Side-chain changes in an antibody Fv against a tail fiber protein

Target, the L-shaped tail fiber protein of an unclassified Yonginvirus (possibly a single domain of it): MSILQHSKGATFNYVFDIPDTIGNGFFRKWKATAQIRKANNNLPSGMIAQLQCYWTNESTTKQLVLSHDLTDNWPVGLAEFDVLFESVDGQSMRSSIMPVQIVRGVTQR

Starting antibody Fv, heavy and light variable domains: VH: QVQLQESGPGLVKPSETLSLTCTVSGYSLTYPGYWGWIRQPPGKGLEWIGSIDYEGKTYYNPSLKTRVTISVDTSKNQFSLKLSSVTAADTAVYYCARLYEYFNDRLGGKALVLSIWGQGTMVTVSS VL: QSALTQPPSASGSPGQSVTISCTGTSSDVGGLDDLSWYQQHPGKAPKLMIYEVDERPSGVPDRFSGSKSGNTASLTVSGLQAEDEADYYCSSEIAKATFVFGGGTKLTVL

Here is the predicted structure of the unmutated complex.
Amino acid sequence: MSILQHSKGATFNYVFDIPDTIGNGFFRKWKATAQIRKANNNLPSGMIAQLQCYWTNESTTKQLVLSHDLTDNWPVGLAEFDVLFESVDGQSMRSSIMPVQIVRGVTQR
Amino acid sequence: QVQLQESGPGLVKPSETLSLTCTVSGYSLTYPGYWGWIRQPPGKGLEWIGSIDYEGKTYYNPSLKTRVTISVDTSKNQFSLKLSSVTAADTAVYYCARLYEYFNDRLGGKALVLSIWGQGTMVTVSS
Amino acid sequence: QSALTQPPSASGSPGQSVTISCTGTSSDVGGLDDLSWYQQHPGKAPKLMIYEVDERPSGVPDRFSGSKSGNTASLTVSGLQAEDEADYYCSSEIAKATFVFGGGTKLTVL
């Protein structure tokens, strides 16, 4: 399996597709949160960024966009993220962990 | 599942500081979230006191703002309320609560609601 | 005076429907598009019953419903049961993470 690659300094943008086995609108009104961290590091020092989360369509909840604008200071190396989904009444679901290889950018401004 | 529990002294002398702690289980306070304090004097209605977000930004009821401090201790997964210069009027059941963020289709943006409440703790202000 | 006004009491017989109103009384309360309702039994913490006017959390029976018209939101309890006897509060987020509550309505099941 190939690992997602991100060039530091570029906008981070990833579209997370909800599996077809989960019906349309299943996550309607659910809260989605996502963090990107250094691989295998749950300490505060392992935190790279809190990712912005939004649905391309709030009614169907089939594609979740994860984004972060400023990645110039992201550490080169192996990172990972997942998504935590929560309902208003306290149910929760967690996505699989997605590994990301952060690499340096070459082209300068 | 997310659970909240209030703790602190049940009796506070007039002019002193009321200090309460809410312990959160099932959710890390390092994650995005909003948390609040609400009180209810005996036989009376609910009054929102203040809120805090995971970055430490606070929001206070203007009627209490000069006396209220809300803070977070992520190492203990707790958030706290301090209310200074208390009087008998501050006697109430105090609740902590989770503010749930959702997308409001009618407003076209994010909104908050008080989704999960602690069981409450009675604080009496008496000599 | 609260920015949200509720009647102090309401009553109905088992099996009937009862509606509790919540009226915005100041400009700070906008159009009530975020209006929520809480049920509180004696000695217990409030429980979220309705949010965003008419959204119901999964653990809340579908006989609880919400609506609004103009500056008045309504909570309707159909098929009234003895356990529905409680205090009911409406609430609105008047600014980010900032809330007001109505004065509460005591619902009595006759």

The site combines strand residues of the target, including K31, T33, Q35, Q50, L84, E86 and S87, with loop residues such as R28, K29, E58, V88 and D89. It mixes positive and negative charges with a few nonpolar side chains. The antibody meets it through CDR-H1, CDR-H3, CDR-L2 and an adjoining framework residue. Numbering is sequential along each chain.

All structures and binding effects here are computed by a model, not measured. Each candidate is made from, and compared with, the current lead, which at first is the starting design.

1. Heavy-chain R98G, in CDR-H3, is predicted to bind worse. The arginine forms a salt bridge with target E86 while lying near the like charge of target K31. Glycine removes both interactions, and the model cannot place this candidate reliably. The salt bridge, or the support arginine gives the loop, probably outweighs the repulsion.

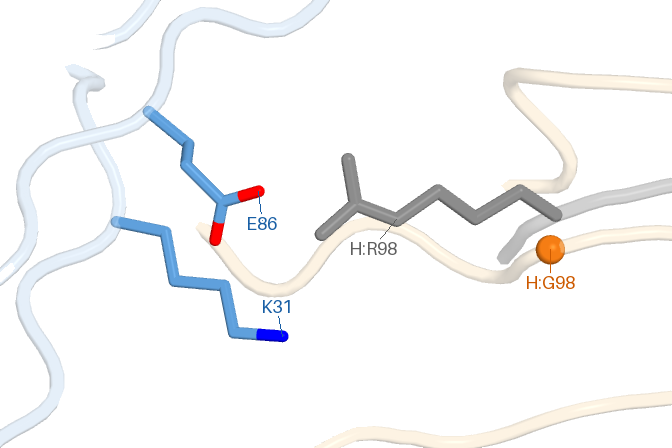
Heavy-chain R98G beside target K31 and E86, with the old side chain in gray, the new one in orange and target residues in blue. These views use one predicted model apiece and draw its polar contacts as dashes; the text follows the consensus of the predictions, so the two can differ.

2. Light-chain E55S, in CDR-L2, is expected to reduce affinity sharply. The glutamate pairs with target R28 and rests against target K29. Serine is short and neutral, and no dependable complex emerges with it. This basic loop of the target appears to need an acidic partner long enough to reach it.

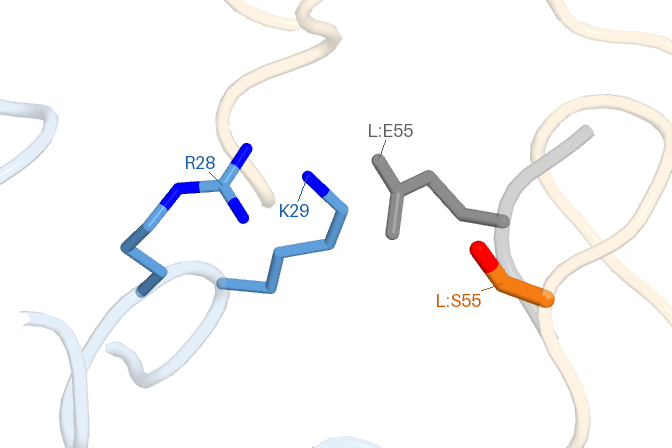
Light-chain E55S with target R28 and K29.

3. Heavy-chain R106L, in CDR-H3, is computed to be strongly unfavorable. The arginine has no persistent contact with the target, and the leucine candidate's placement is uncertain, so contacts do not explain the result. An effect on the loop's shape or charge is possible.

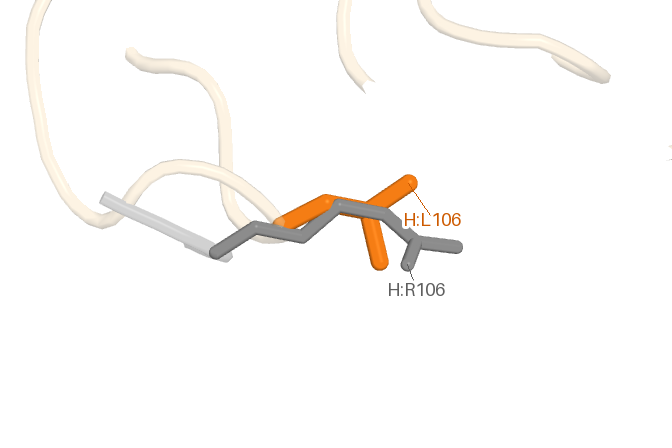
Heavy-chain R106L, with no target residue near enough to be drawn.

4. With heavy-chain F103P, in CDR-H3, the antibody is less likely to bind, by the model. The phenylalanine lies against target E58 and makes a backbone hydrogen bond with target K29. The proline version has no well-defined binding mode. Proline lacks an amide hydrogen and restricts the main chain, either of which could upset that bond.

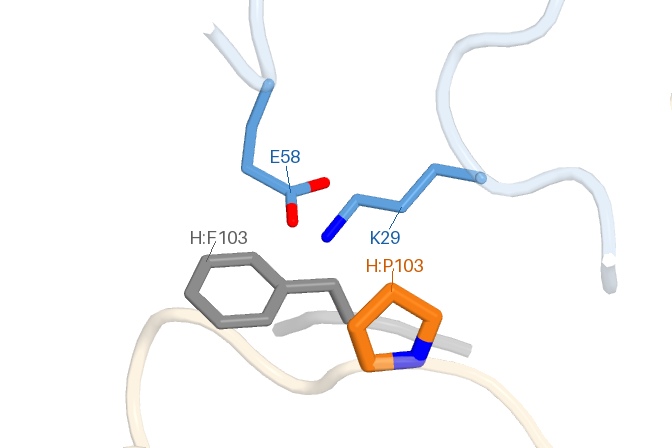
Heavy-chain F103P with target K29 and E58.

5. Heavy-chain F103N leaves predicted binding about the same, and the starting design remains the current lead. Asparagine keeps the backbone hydrogen bond with target K29 but gives up the packing on E58. Heavy-chain Y31 also loses contact with target Q35, and heavy-chain P32 with target T33 and Q50. Taken with the proline result, this suggests that the main chain at position 103 matters more than the aromatic ring.

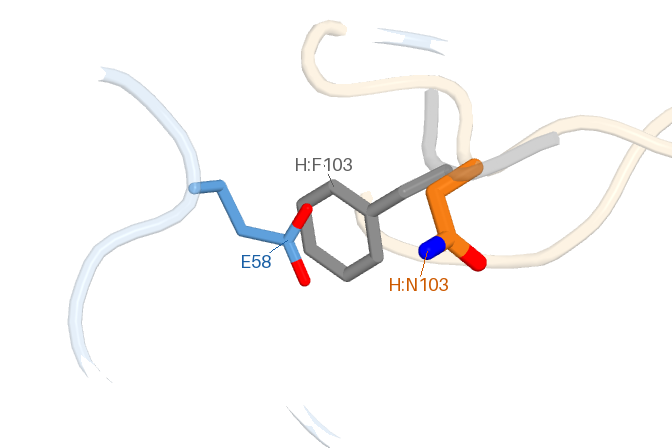
Heavy-chain F103N with target E58.

6. Light-chain P57H, in CDR-L2, is predicted to bind much worse. The proline sits against target V88, a pairing of compact nonpolar groups. With histidine, the model does not settle on a complex. The larger, polar ring may fit poorly there, or the loop may depend on proline's rigidity.

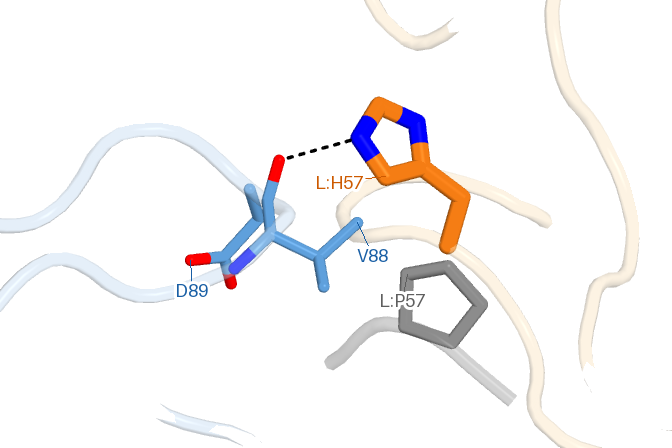
Light-chain P57H with target V88 and D89.

7. Heavy-chain I116H, in CDR-H3, is expected to enhance affinity, and this candidate becomes the current lead. Isoleucine makes no lasting contact with the target, whereas histidine just grazes target V88, D89 and G90. Light-chain S58 also gains a backbone hydrogen bond with target D89. A polar ring plausibly suits the edge of this acidic turn, although such faint contacts leave room for an indirect effect.

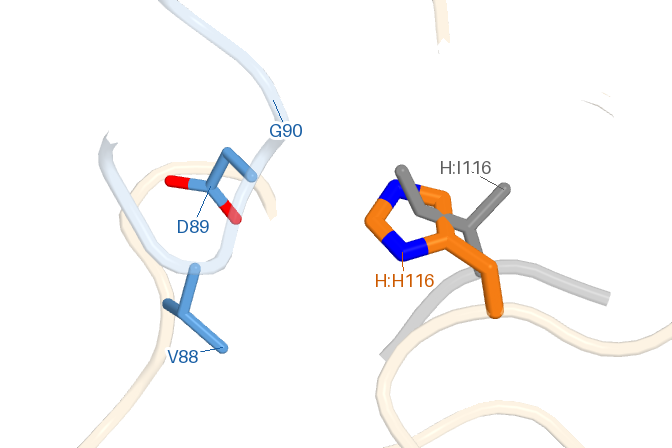
Heavy-chain I116H with target V88, D89 and G90.

8. Light-chain Y51R, in the framework next to CDR-L2, makes the antibody far less likely to bind, by the model. The tyrosine ring lies against target V88. Arginine replaces that flat surface with a flexible, positively charged chain, and the resulting complex is too uncertain to interpret. Lost packing is a likely cause, perhaps compounded by repulsion from nearby target K29.

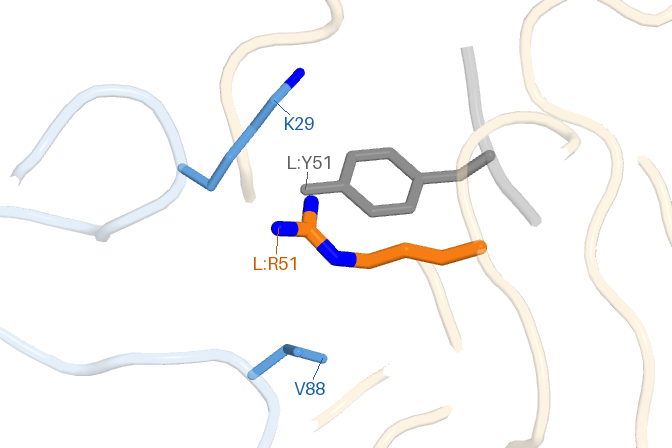
Light-chain Y51R with target K29 and V88.

9. Heavy-chain Y31W, in CDR-H1, is computed to be roughly neutral and is not carried forward. Tyrosine packs against target Q35, while tryptophan only brushes target Q35 and Q50. The strand surface seems to have room for a larger ring but to offer it no snug fit.

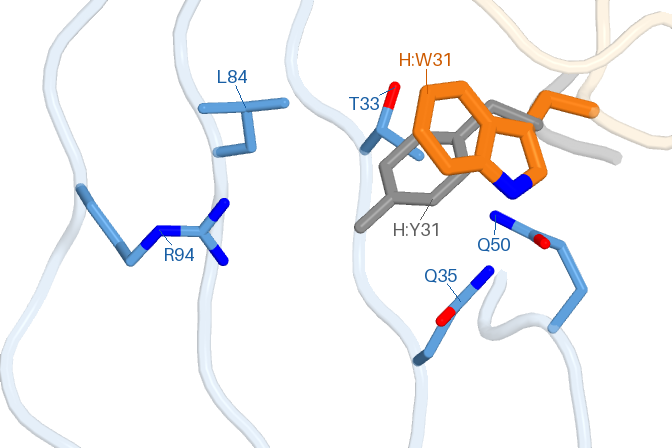
Heavy-chain Y31W with target T33, Q35, Q50, L84 and R94.

10. Heavy-chain Y100H, in CDR-H3, is predicted to bind better and joins I116H in the current lead. Tyrosine hydrogen-bonds to the target backbone at K29, K31, E86 and V88, and packs against K31, S87 and V88. Histidine retains that packing but, of the hydrogen bonds, only the one to K29. Meanwhile, heavy-chain Y102 comes to rest on target K29. The smaller ring may let the loop seat more comfortably, a reminder that more hydrogen bonds need not mean a better design.

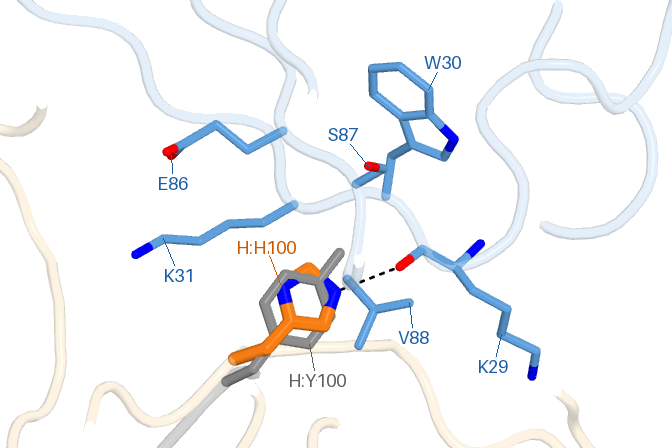
Heavy-chain Y100H with target K29, W30, K31, E86, S87 and V88.

11. Heavy-chain Y102T, in CDR-H3, is computed to be highly unfavorable. In the current lead, this tyrosine lies along target K29, and an aromatic face is a good partner for lysine's hydrocarbon chain and charged tip. The threonine candidate yields no trustworthy structure of the complex. Its short, branched side chain probably cannot cover the lysine in the same way.

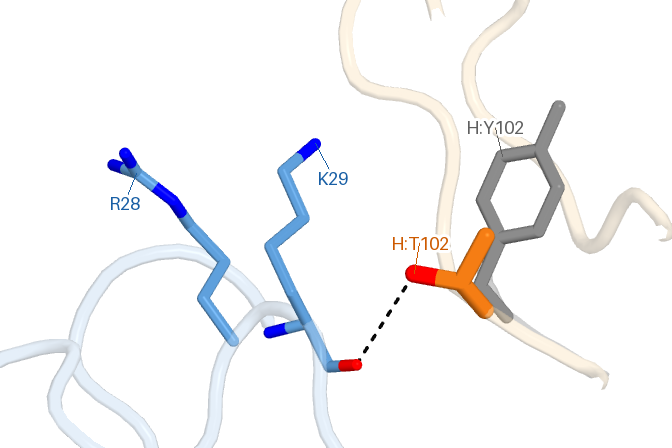
Heavy-chain Y102T with target R28 and K29.

12. Light-chain P57Y is expected to reduce affinity greatly. It replaces the proline that contacts target V88, and the antibody's position on the target becomes uncertain. Since histidine fares similarly, the position seems to call for proline's small size or fixed backbone, and neither aromatic ring provides these.

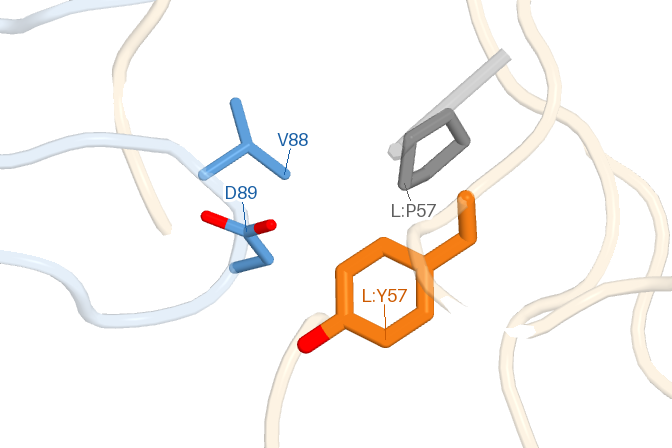
Light-chain P57Y with target V88 and D89.

13. Heavy-chain H100F has little effect on predicted binding, so histidine stays. Phenylalanine cannot make histidine's hydrogen bond to the backbone of target K29, but it keeps the packing on K31, S87 and V88 and adds E86. Light-chain S58 loses its backbone hydrogen bond with target D89. Ring packing thus appears to be the main role of position 100. Both rings are shorter than tyrosine and lack its hydroxyl, which may ease the fit.

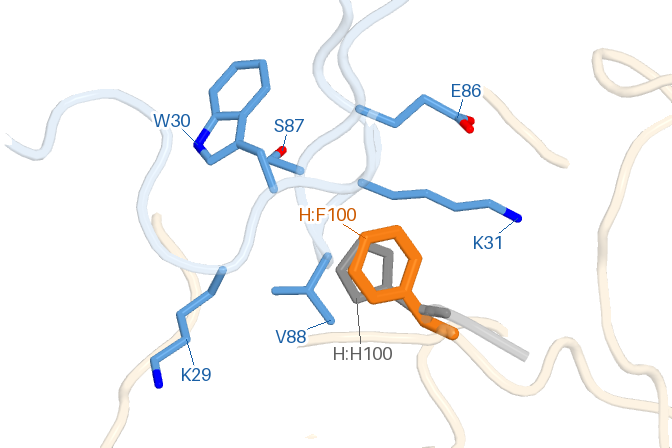
Heavy-chain H100F with target K29, W30, K31, E86, S87 and V88.

14. Light-chain Y51G is predicted to bind far worse. In the current lead, the tyrosine contacts both target K29 and V88. Glycine leaves nothing to span them, and the model finds no convincing arrangement of the partners. Because glycine adds no charge, loss of the ring may be enough to explain both this result and the one with arginine.

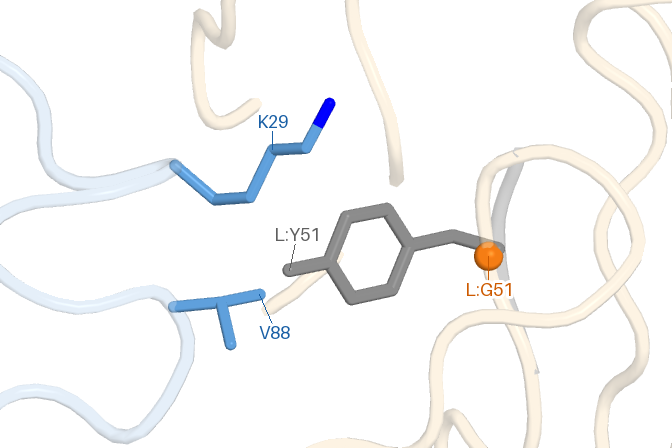
Light-chain Y51G, laid onto the earlier design's pose, with target K29 and V88.

15. Heavy-chain Y102D leaves the antibody much less likely to bind, by the model. It exchanges the ring resting on target K29 for a short acid, and no reliable complex is obtained. Aspartate could in principle pair with the lysine, but light-chain E52 and heavy-chain D105 already do so in the starting design. Together with the threonine result, this points to a need for aromatic surface at position 102.

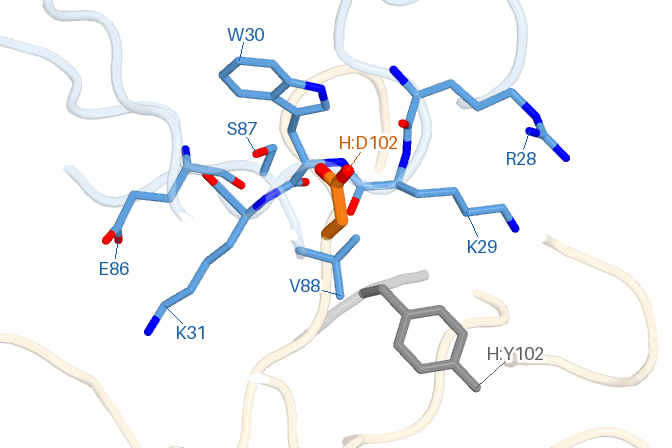
Heavy-chain Y102D, laid onto the earlier design's pose, with target R28, K29, W30, K31, E86, S87 and V88.

16. Heavy-chain G33K, in CDR-H1, is computed to be favorable and enters the current lead. Glycine makes only glancing contact with target K31, whereas lysine forms a salt bridge with target E86. The surrounding contacts shift as well. Heavy-chain Y31 leaves target Q35, packs on T33 and hydrogen-bonds to T33 and E86, while heavy-chain Y27 and P32 lose their hydrogen bonds with target K31. The new charge pair and the repositioned tyrosine probably more than repay those losses.

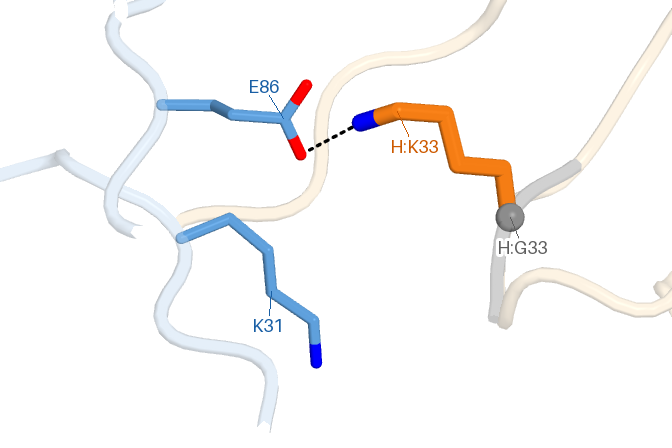
Heavy-chain G33K with target K31 and E86.

The best design carries heavy-chain G33K + Y100H + I116H, with the light chain unchanged. It is predicted to bind far better than the starting design, and its interface is modelled with confidence.

Final sequence: VH: QVQLQESGPGLVKPSETLSLTCTVSGYSLTYPKYWGWIRQPPGKGLEWIGSIDYEGKTYYNPSLKTRVTISVDTSKNQFSLKLSSVTAADTAVYYCARLHEYFNDRLGGKALVLSHWGQGTMVTVSS VL: QSALTQPPSASGSPGQSVTISCTGTSSDVGGLDDLSWYQQHPGKAPKLMIYEVDERPSGVPDRFSGSKSGNTASLTVSGLQAEDEADYYCSSEIAKATFVFGGGTKLTVL

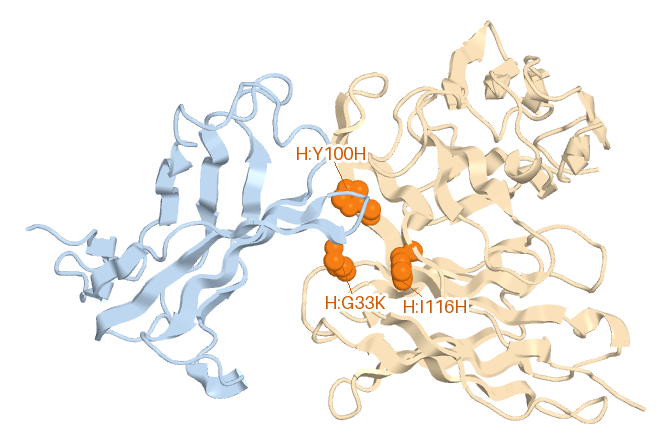
The final complex, with the target in pale blue, the antibody in pale orange and the side chains that differ from the start as orange spheres.

The predictions favor a binder that answers each charged patch of this target with the opposite charge. Target R28 and K29 take acidic partners: light-chain E52 and E55 and heavy-chain D105, of which only E55 is tested directly. Heavy-chain E101 pairs with target K31. Target E86 takes a basic partner, heavy-chain K33 in the final design, along with hydrogen bonds from heavy-chain Y27 and Y31.

Around target K29 and V88, the predictions favor close-fitting rings: tyrosine at light-chain 51 and heavy-chain 102, proline at light-chain 57, and histidine or phenylalanine at heavy-chain 100. Histidine is also preferred to isoleucine at heavy-chain 116, beside target D89. Heavy-chain 31 and 103 appear more tolerant, provided that 103 keeps its backbone hydrogen bond with target K29.

The changes to avoid, by the model, are replacing the tyrosines at light-chain 51 or heavy-chain 102 with nonaromatic residues, putting an aromatic ring at light-chain 57, and placing proline at heavy-chain 103. The charged side chains of light-chain E55 and heavy-chain R98 are best kept, as is heavy-chain R106, even though it makes no steady contact with the target.